Engineer: The target is a TusA-related sulfurtransferase from Micromonospora: MQPVHAVVDAGGESWPRVRDVLERHCHRLPPGCVVELLTEDPVVPGEVGAWCAAGGAELLATDETGVPVVLRIRTGGSQHRQWNLED

The starting antibody Fv, with heavy (HC) and light (LC) chains each numbered sequentially, is: VH: QVQLVQSGAEVKKPGASVKVSCKASGYTFTDYSMHWVRQAPGQGLEWMGYINADDGGTKYAQNFQDRVTMTRDTSISTAYMELSRLRSDDTAVYYCARSDFVSPRAFAVDYWGQGTTVTVSS VL: DIVMSQSPSSLSASVGDRVTITCKSSQSLLRLSNPNYLYAWYQQKPGKSPKLLIYWASNRESGVPDRFSGSGSGTDFTLTISSLQPEDFATYYCQQRLSGMTFGQGTKLEIK

Predicted structure:
Amino acid sequence: MQPVHAVVDAGGESWPRVRDVLERHCHRLPPGCVVELLTEDPVVPGEVGAWCAAGGAELLATDETGVPVVLRIRTGGSQHRQWNLED
Amino acid sequence: QVQLVQSGAEVKKPGASVKVSCKASGYTFTDYSMHWVRQAPGQGLEWMGYINADDGGTKYAQNFQDRVTMTRDTSISTAYMELSRLRSDDTAVYYCARSDFVSPRAFAVDYWGQGTTVTVSS
Amino acid sequence: DIVMSQSPSSLSASVGDRVTITCKSSQSLLRLSNPNYLYAWYQQKPGKSPKLLIYWASNRESGVPDRFSGSGSGTDFTLTISSLQPEDFATYYCQQRLSGMTFGQGTKLEIK
């Protein structure tokens, strides 16, 4: 089980706000860091999936069994997953 | 050094409002959320809500939802909590406390203000 | 709301004793089959602000002595003081962070 390096408590914030937080703060973390996102907005999980598929981050897991929905992502995943990752 | 310095004690009558300030120093104010937690005399800790210092977004505990307002002024690194329609059971010490939402300690509040005593009496 | 139930409400012990405080959440805090980073312990001395002791269920905050340890998963969590010292005289709170934030009602630790 990889350690979580950071948590983003997004509450009910909309996707544009959540994306801004992820992009602004997560690039400050070392490559390959694991971030967990907690969201109460029903739209955000799908948008995170699309954002990850579009580049920059790797969606590792999603737990939709309750509220908040918990998503685990790896920063810089596709460009850094082969280097500097130690779990 | 991280410091959270709160405004001084308040004495209020039932029905009034109180606004407590929390001035932050020693860190980048907009990188953290500020929580408000109160403690009635002889009682435990009760979470009231938080404000994201970056965008001003808030989340309030359900039993405070209709009476609490949290704001911040990023130009002076200060968070505010206002509680309206005060009643005697709002007598408590009110704490501000920060949490990092981009770090391993984001699950917890790591630095606390000194507390502000609010007394509500007729 | 997730309710945190602490036990015992108060406890008397002697210097050198092993002390265990338990906390039970009304819902599992275990999400994504992963460690309990949604859980913490705080110490509060009379007239002072609370102090973070343990975050992520088992990680000691900087400056917290080795005699403090946390454990547990899902719904059941413990704080252990392996050899009680006079300065450990305080009230201890557990806290969840999965949905909003809630604290246990506290455990007051008194030294005999």

Analyst: All structures and binding outcomes here are computed predictions, not measurements.

Engineer: Is the variant with LC p.Arg31Trp and p.Tyr37Ile a weaker or stronger partner for the target?

Analyst: Weaker, the prediction suggests. LC Arg31 starts with a salt bridge to target Asp63 and hydrogen bonds to the target's backbone, while LC Tyr37 hydrogen-bonds to target Glu36. Neither replacement offers the same chemistry, but the variant cannot be placed reliably, so its contacts are unknown.

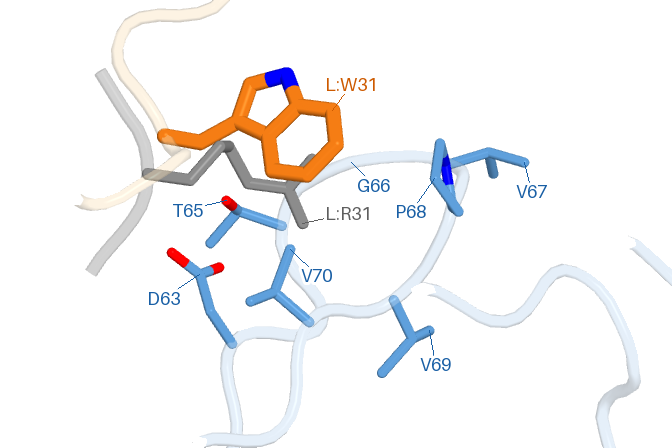
LC p.Arg31Trp near target Asp63, Pro68 and Val70, with the old side chain gray, the new one orange and target residues blue. Throughout, dashed lines are the polar contacts of just the one model drawn; the text counts only contacts that most of the models share.

Engineer: Is it correct that LC p.Arg31Pro with p.Asn34Lys outperforms the running best?

Analyst: Incorrect; it is predicted to underperform badly. Proline cannot form the salt bridge to target Asp63, and lysine adds charge where LC Asn34 touched target Met1. With no trustworthy pose, the cause stays uncertain.

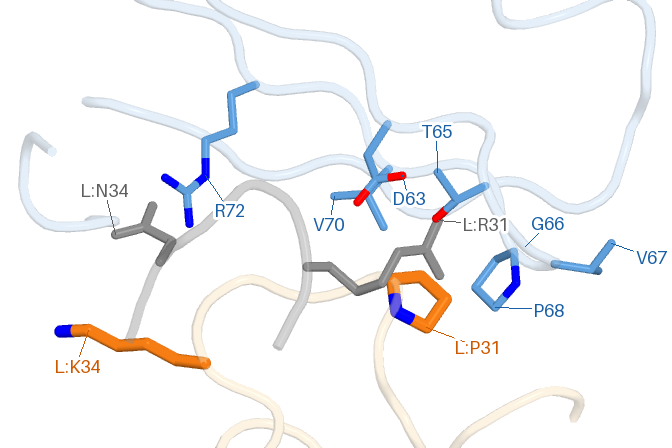
LC p.Arg31Pro and p.Asn34Lys near target Asp63, Pro68 and Arg72.

Engineer: How does HC p.Asp55Ser stack up against the running best?

Analyst: Far ahead in predicted binding, and it becomes the running best. This CDR-H2 aspartate paired with target Arg17 but sat near target Glu13, another negative charge. Serine still touches that arginine and hydrogen-bonds to the glutamate, plausibly replacing repulsion with attraction. HC Phe101 also gains a backbone hydrogen bond with target Asp9.

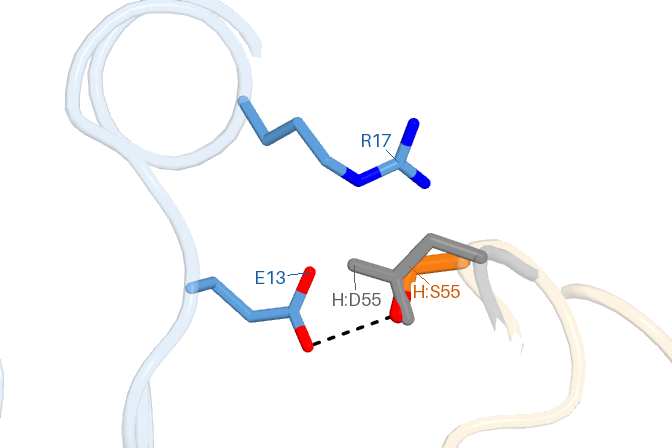
HC p.Asp55Ser beside target Glu13 and Arg17, with the old binder overlaid on the new pose.

Engineer: Is the variant with HC p.Ser33Tyr and p.Phe107Leu worse at binding?

Analyst: No, it is predicted to be better, and both mutations carry forward. HC Ser33 in CDR-H1 had no stable contact, whereas tyrosine reaches target Asp9 and hydrogen-bonds to its backbone. In CDR-H3, leucine keeps phenylalanine's contacts with target Val7 and Asp9 but loses Leu38. Tyrosine's reach may help, though this trial cannot separate the two mutations.

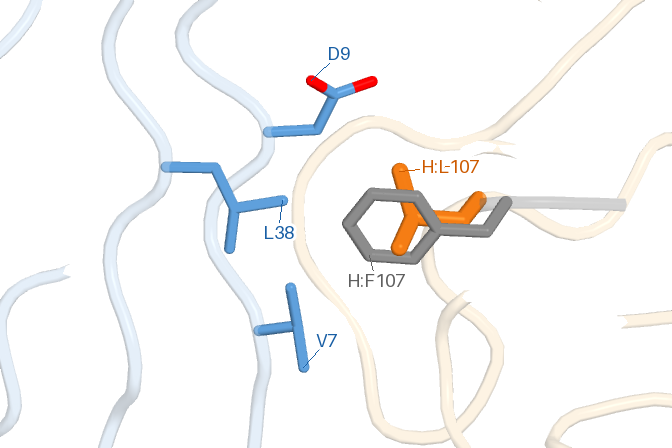
HC p.Phe107Leu beside target Val7, Asp9 and Leu38.

Engineer: Should I expect HC p.Phe101Met with LC p.Arg97Lys to leave binding intact, or change it?

Analyst: Expect a change for the better; both join the running best. Methionine keeps the backbone bond to target Asp9 and the contact with Val21, and now lies against Ala10 and Glu13, perhaps because it is more flexible. In CDR-L3, lysine preserves arginine's salt bridge to target Asp9. The credit belongs to the pair.

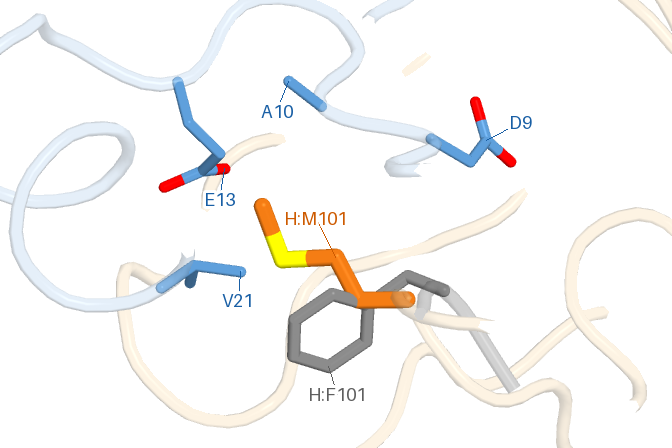
HC p.Phe101Met among target Asp9, Ala10, Glu13 and Val21.

Engineer: Does HC p.Asp54Glu make a weaker or stronger partner?

Analyst: Apparently neither, by prediction, so the running best stands. Both acids form a salt bridge with target Arg17, and the longer glutamate's extra packing there brings no evident benefit.

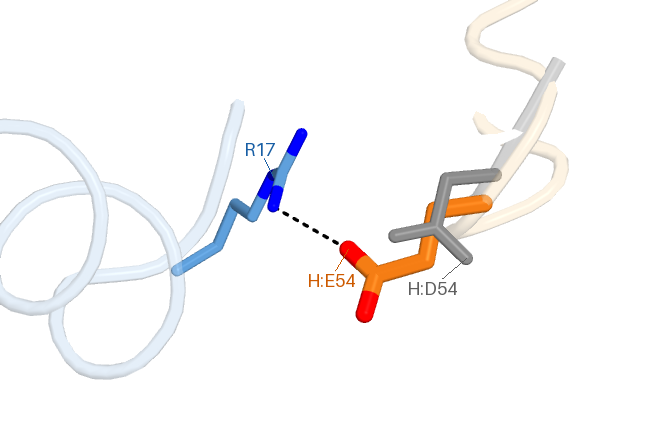
HC p.Asp54Glu beside target Arg17.

Engineer: Is it correct that HC p.Leu107Arg with LC p.Lys97Arg outperforms the running best?

Analyst: Incorrect; its modelled binding is weaker. HC Arg107 keeps leucine's contacts and adds a salt bridge to target Asp9, but LC Arg97 only grazes that aspartate, losing lysine's bridge. HC Met101 also comes away from target Ala10 and Val21. Two bulky cations may be competing for one acid.

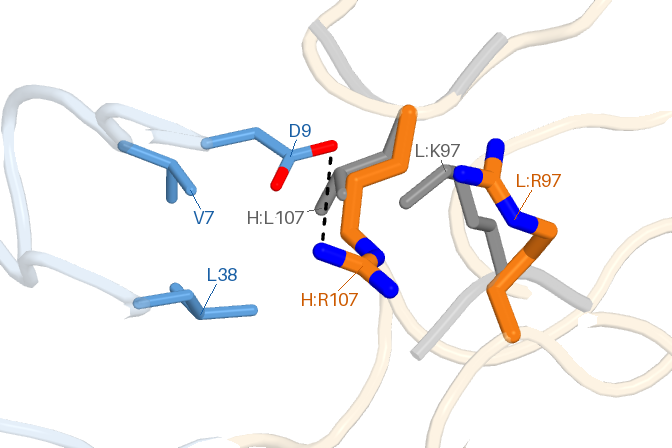
HC p.Leu107Arg and LC p.Lys97Arg around target Val7, Asp9 and Leu38.

Engineer: How does the reversion HC p.Ser55Asp compare with the running best?

Analyst: Roughly level in predicted binding, and serine stays. Aspartate gives up the hydrogen bond to target Glu13 and the contact with Arg17, and brings like charges together again. Serine's earlier advantage seems to depend on the surrounding design; these contacts do not explain why.

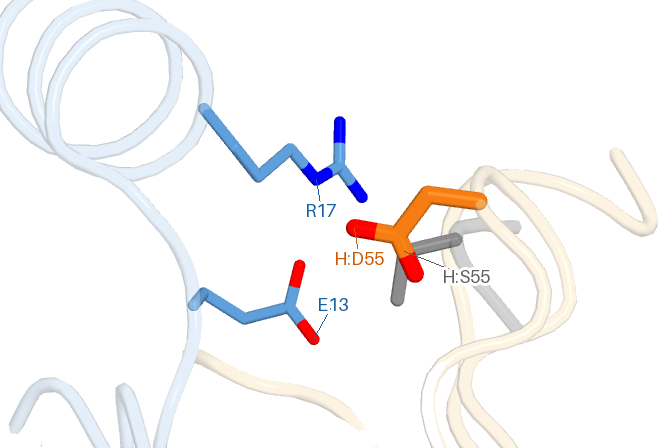
HC p.Ser55Asp beside target Glu13 and Arg17.

Engineer: Is HC p.Tyr33Ser together with p.Ser55Asp worse at binding?

Analyst: Yes, far worse in the prediction. Aspartate again sits near target Glu13, and HC Ser33 loses tyrosine's hydrogen bonds to the backbone of target Asp9 and Ala10. Since the aspartate alone is tolerated, this points to tyrosine as important, at least when that aspartate is present.

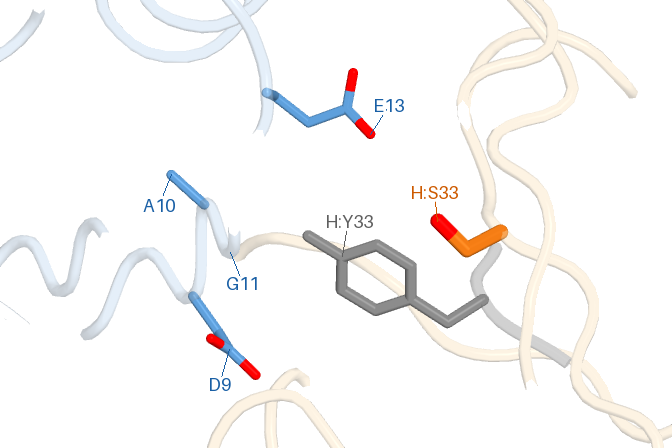
HC p.Tyr33Ser near target Asp9, Ala10, Gly11 and Glu13.

Engineer: Should I expect HC p.Ser55Glu with LC p.Ser33Ile to change binding?

Analyst: Expect it to stay intact; neither is kept. Glutamate trades serine's bond to target Glu13 for a like-charge approach, but hydrogen-bonds to target Ser14. LC Ser33 only brushed target Glu36, while isoleucine rests against it, Val4 and Arg72. Gains and costs may cancel.

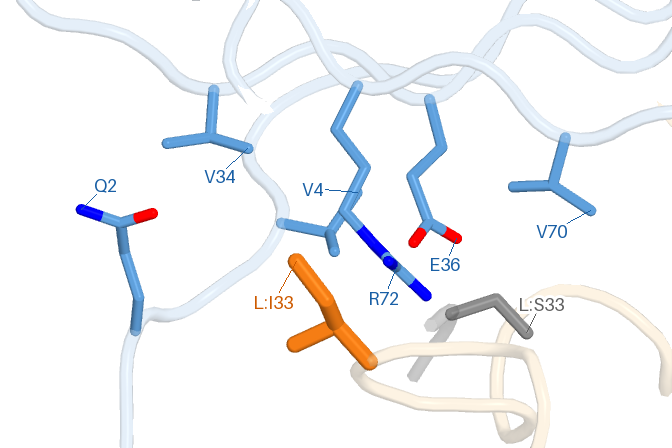
LC p.Ser33Ile near target Val4, Glu36 and Arg72.

Engineer: Is the variant with HC p.Ser103Ile and LC p.Arg31Thr a weaker or stronger partner?

Analyst: Much weaker, as modelled. HC Ser103 hydrogen-bonds to the backbone of target Val7 through both its own backbone and its hydroxyl. Isoleucine replaces those bonds with packing against target Ala6 and Val7. LC Thr31 bonds to target Asp63 but loses arginine's hold on Gly66 and Pro68. Either mutation could contribute.

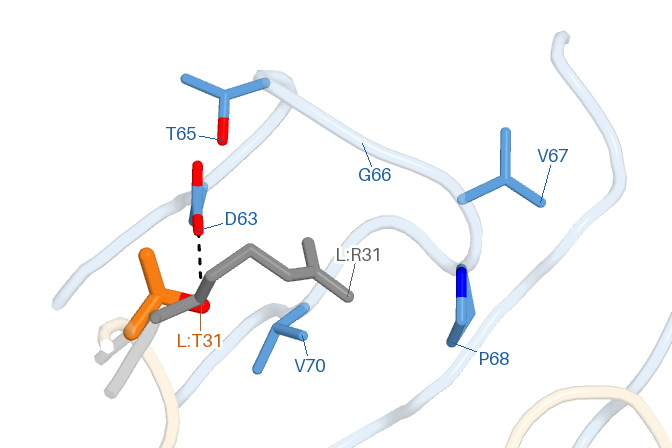
LC p.Arg31Thr near target Asp63, Gly66 and Pro68.

Engineer: Is it correct that HC p.Ser103Val with p.Leu107His outperforms the running best?

Analyst: Incorrect; it is computed to fall far short. Valine keeps the backbone pairing with target Val7 but lacks the hydroxyl, and histidine loses leucine's contacts with target Asp9 and Leu38. This strand may prefer a small hydrogen-bond donor with a hydrophobic residue nearby, though neither mutation is isolated.

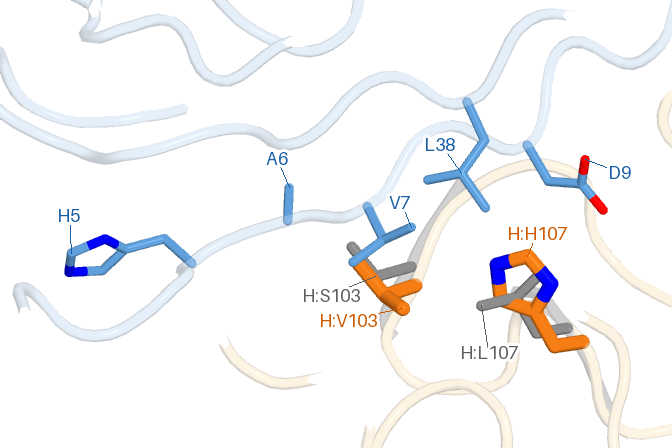
HC p.Ser103Val and p.Leu107His near target Val7, Asp9 and Leu38.

Engineer: How does HC p.Lys59Tyr with LC p.Lys97Gln stack up?

Analyst: Far behind the running best in predicted binding. Two salt bridges disappear: HC Lys59 to target Glu40, and LC Lys97 to target Asp9. Tyrosine merely leans on the glutamate, and glutamine finds no lasting partner. One or both acids probably need a positive counterpart.

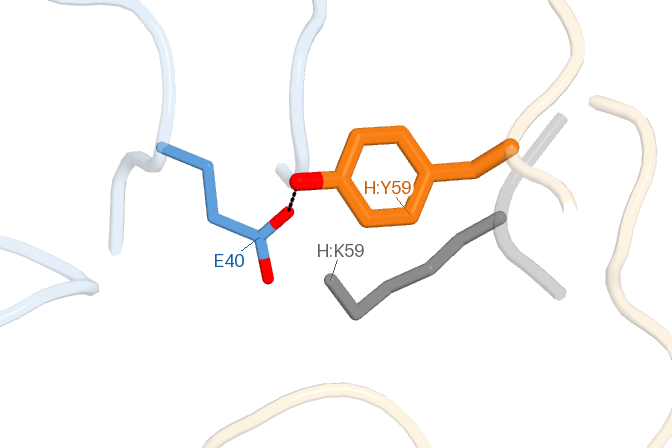
HC p.Lys59Tyr beside target Glu40.

Engineer: Is HC p.Asn52Arg with LC p.Tyr37His worse at binding?

Analyst: Yes, it is predicted to be worse. Arginine turns asparagine's hydrogen bond with target Glu13 into a salt bridge, but histidine loses tyrosine's contacts with target Val4, Val7 and Glu36. The binder also shifts, breaking the HC Asp54 bridge to target Arg17 and the HC Met101 backbone bond to target Asp9. The new contacts apparently do not compensate.

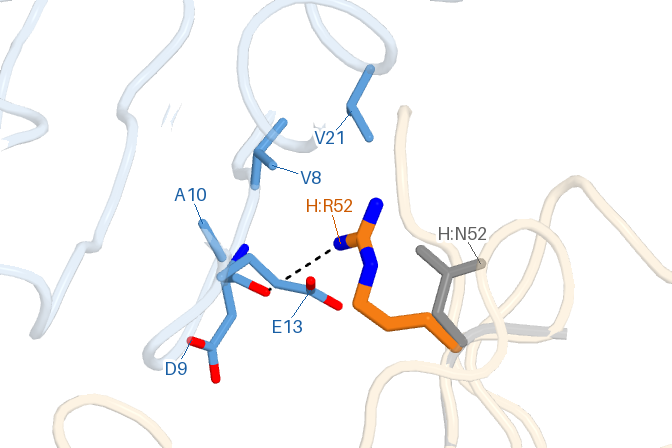
HC p.Asn52Arg near target Asp9 and Glu13, with the old binder overlaid on the new pose.

Engineer: Should I expect LC p.Arg31Ser to leave binding intact, or change it?

Analyst: Leave it intact, according to the prediction; it is not adopted. Serine exchanges arginine's contacts with target Asp63, Gly66 and Pro68 for a hydrogen bond to Asp63. Arginine thus looks dispensable here, which casts suspicion on HC p.Ser103Ile in the earlier pairing with LC p.Arg31Thr, although threonine may behave differently from serine.

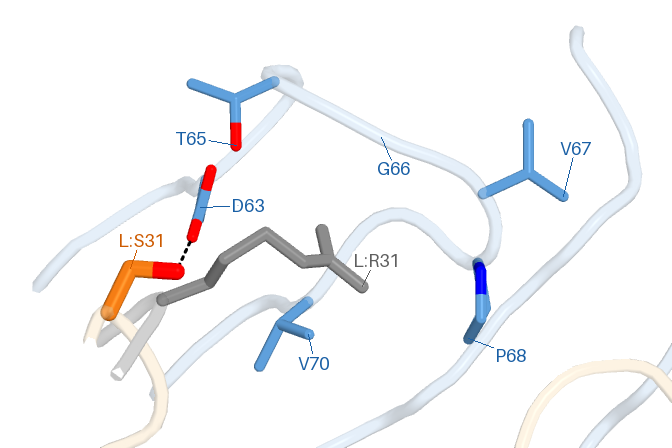
LC p.Arg31Ser near target Asp63, Gly66 and Pro68.

Engineer: Do LC p.Leu32Tyr and p.Tyr37Phe make a weaker or stronger partner?

Analyst: Apparently neither, as computed, so the running best stays. LC Leu32 hardly reached the target, whereas tyrosine meets target Leu38 and Val70. LC Phe37 loses the bond to target Glu36 but still covers Val4 and Val7. Its ring may matter more than the hydroxyl, unless the new tyrosine masks a loss.

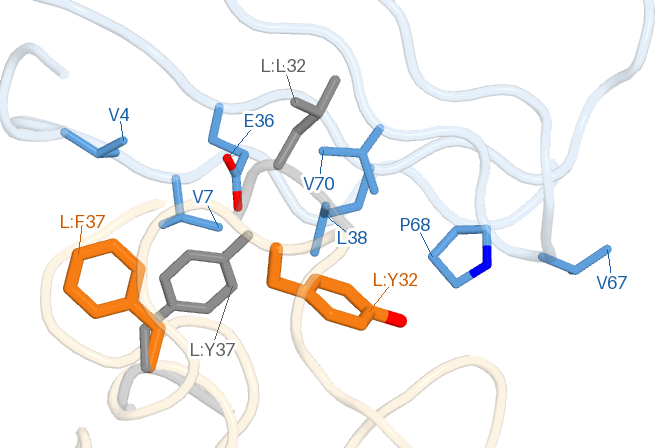
LC p.Leu32Tyr and p.Tyr37Phe near target Val4, Val7, Glu36, Leu38 and Val70, with the old binder overlaid on the new pose.

Engineer: Is it correct that HC p.Val102Ile outperforms the running best?

Analyst: Incorrect; predicted performance is on par, and valine remains. Both side chains rest against target His25, and the extra carbon finds no new partner.

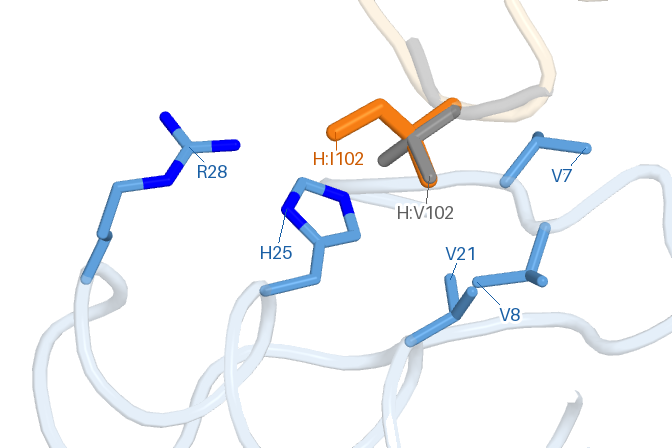
HC p.Val102Ile near target Val21, His25 and Arg28.

Engineer: How does LC p.Leu32Gly stack up?

Analyst: Roughly level in modelled binding, and it is not kept. Leucine only skims target Glu36 and Arg72, and glycine scarcely reaches target Asp63, so this CDR-L1 side chain seems to contribute little.

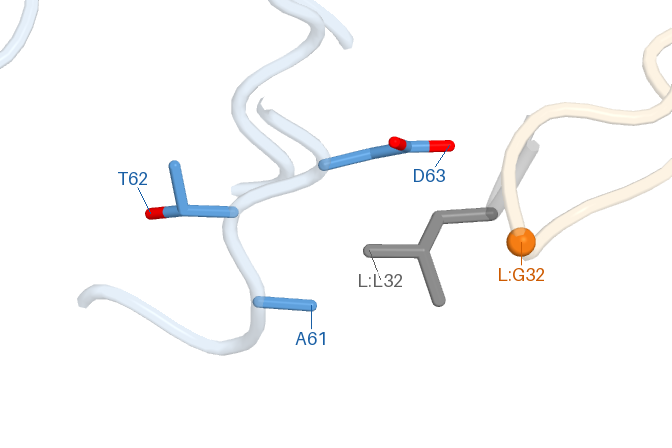
LC p.Leu32Gly near target Ala61, Thr62 and Asp63.

Engineer: Which design is best overall?

Analyst: The one carrying HC p.Ser33Tyr, p.Asp55Ser, p.Phe101Met and p.Phe107Leu, plus LC p.Arg97Lys. It is predicted to bind far better than the start, with a confidently modelled interface. Its sequence is: VH: QVQLVQSGAEVKKPGASVKVSCKASGYTFTDYYMHWVRQAPGQGLEWMGYINADSGGTKYAQNFQDRVTMTRDTSISTAYMELSRLRSDDTAVYYCARSDMVSPRALAVDYWGQGTTVTVSS VL: DIVMSQSPSSLSASVGDRVTITCKSSQSLLRLSNPNYLYAWYQQKPGKSPKLLIYWASNRESGVPDRFSGSGSGTDFTLTISSLQPEDFATYYCQQKLSGMTFGQGTKLEIK

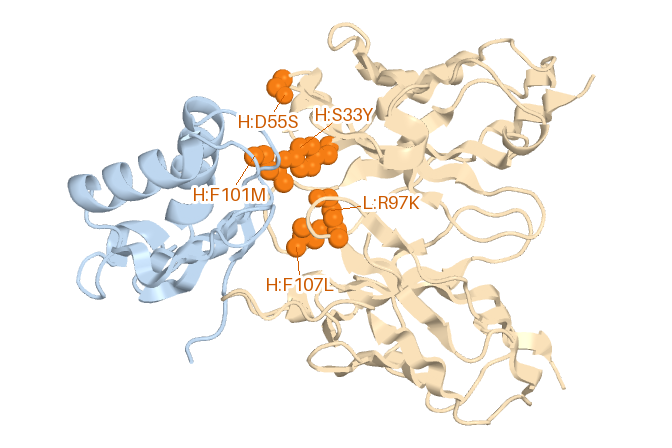
The final complex, with the target pale blue, the binder pale orange and side chains that differ from the start as orange spheres.

Engineer: What does this target want from a binder?

Analyst: The predictions favor hydrogen bonds to the target's backbone from Val7 to Ala10, supplied by tyrosine at HC 33, a small hydroxyl residue at HC 103 and the backbone of HC Met101. Around these they favor complementary charges: lysines at LC 97 and HC 59 for target Asp9 and Glu40, and either acid at HC 54 for target Arg17. Neutral polar residues at HC 52 and 55 suit target Glu13, though an acid at HC 55 is tolerated in the final design. Leucine at HC 107 and a tyrosine or phenylalanine ring at LC 37 cover the target's hydrophobic Leu38, Val4 and Val7.

There appears to be room for serine at LC 31, glycine at LC 32 or isoleucine at HC 102. The predictions argue against shrinking HC Tyr33, putting branched hydrophobic residues at HC 103, neutralizing both lysines, crowding target Asp9 with arginines, or using isoleucine or histidine at LC 37. These warnings come from paired mutations, so each residue's share remains an inference.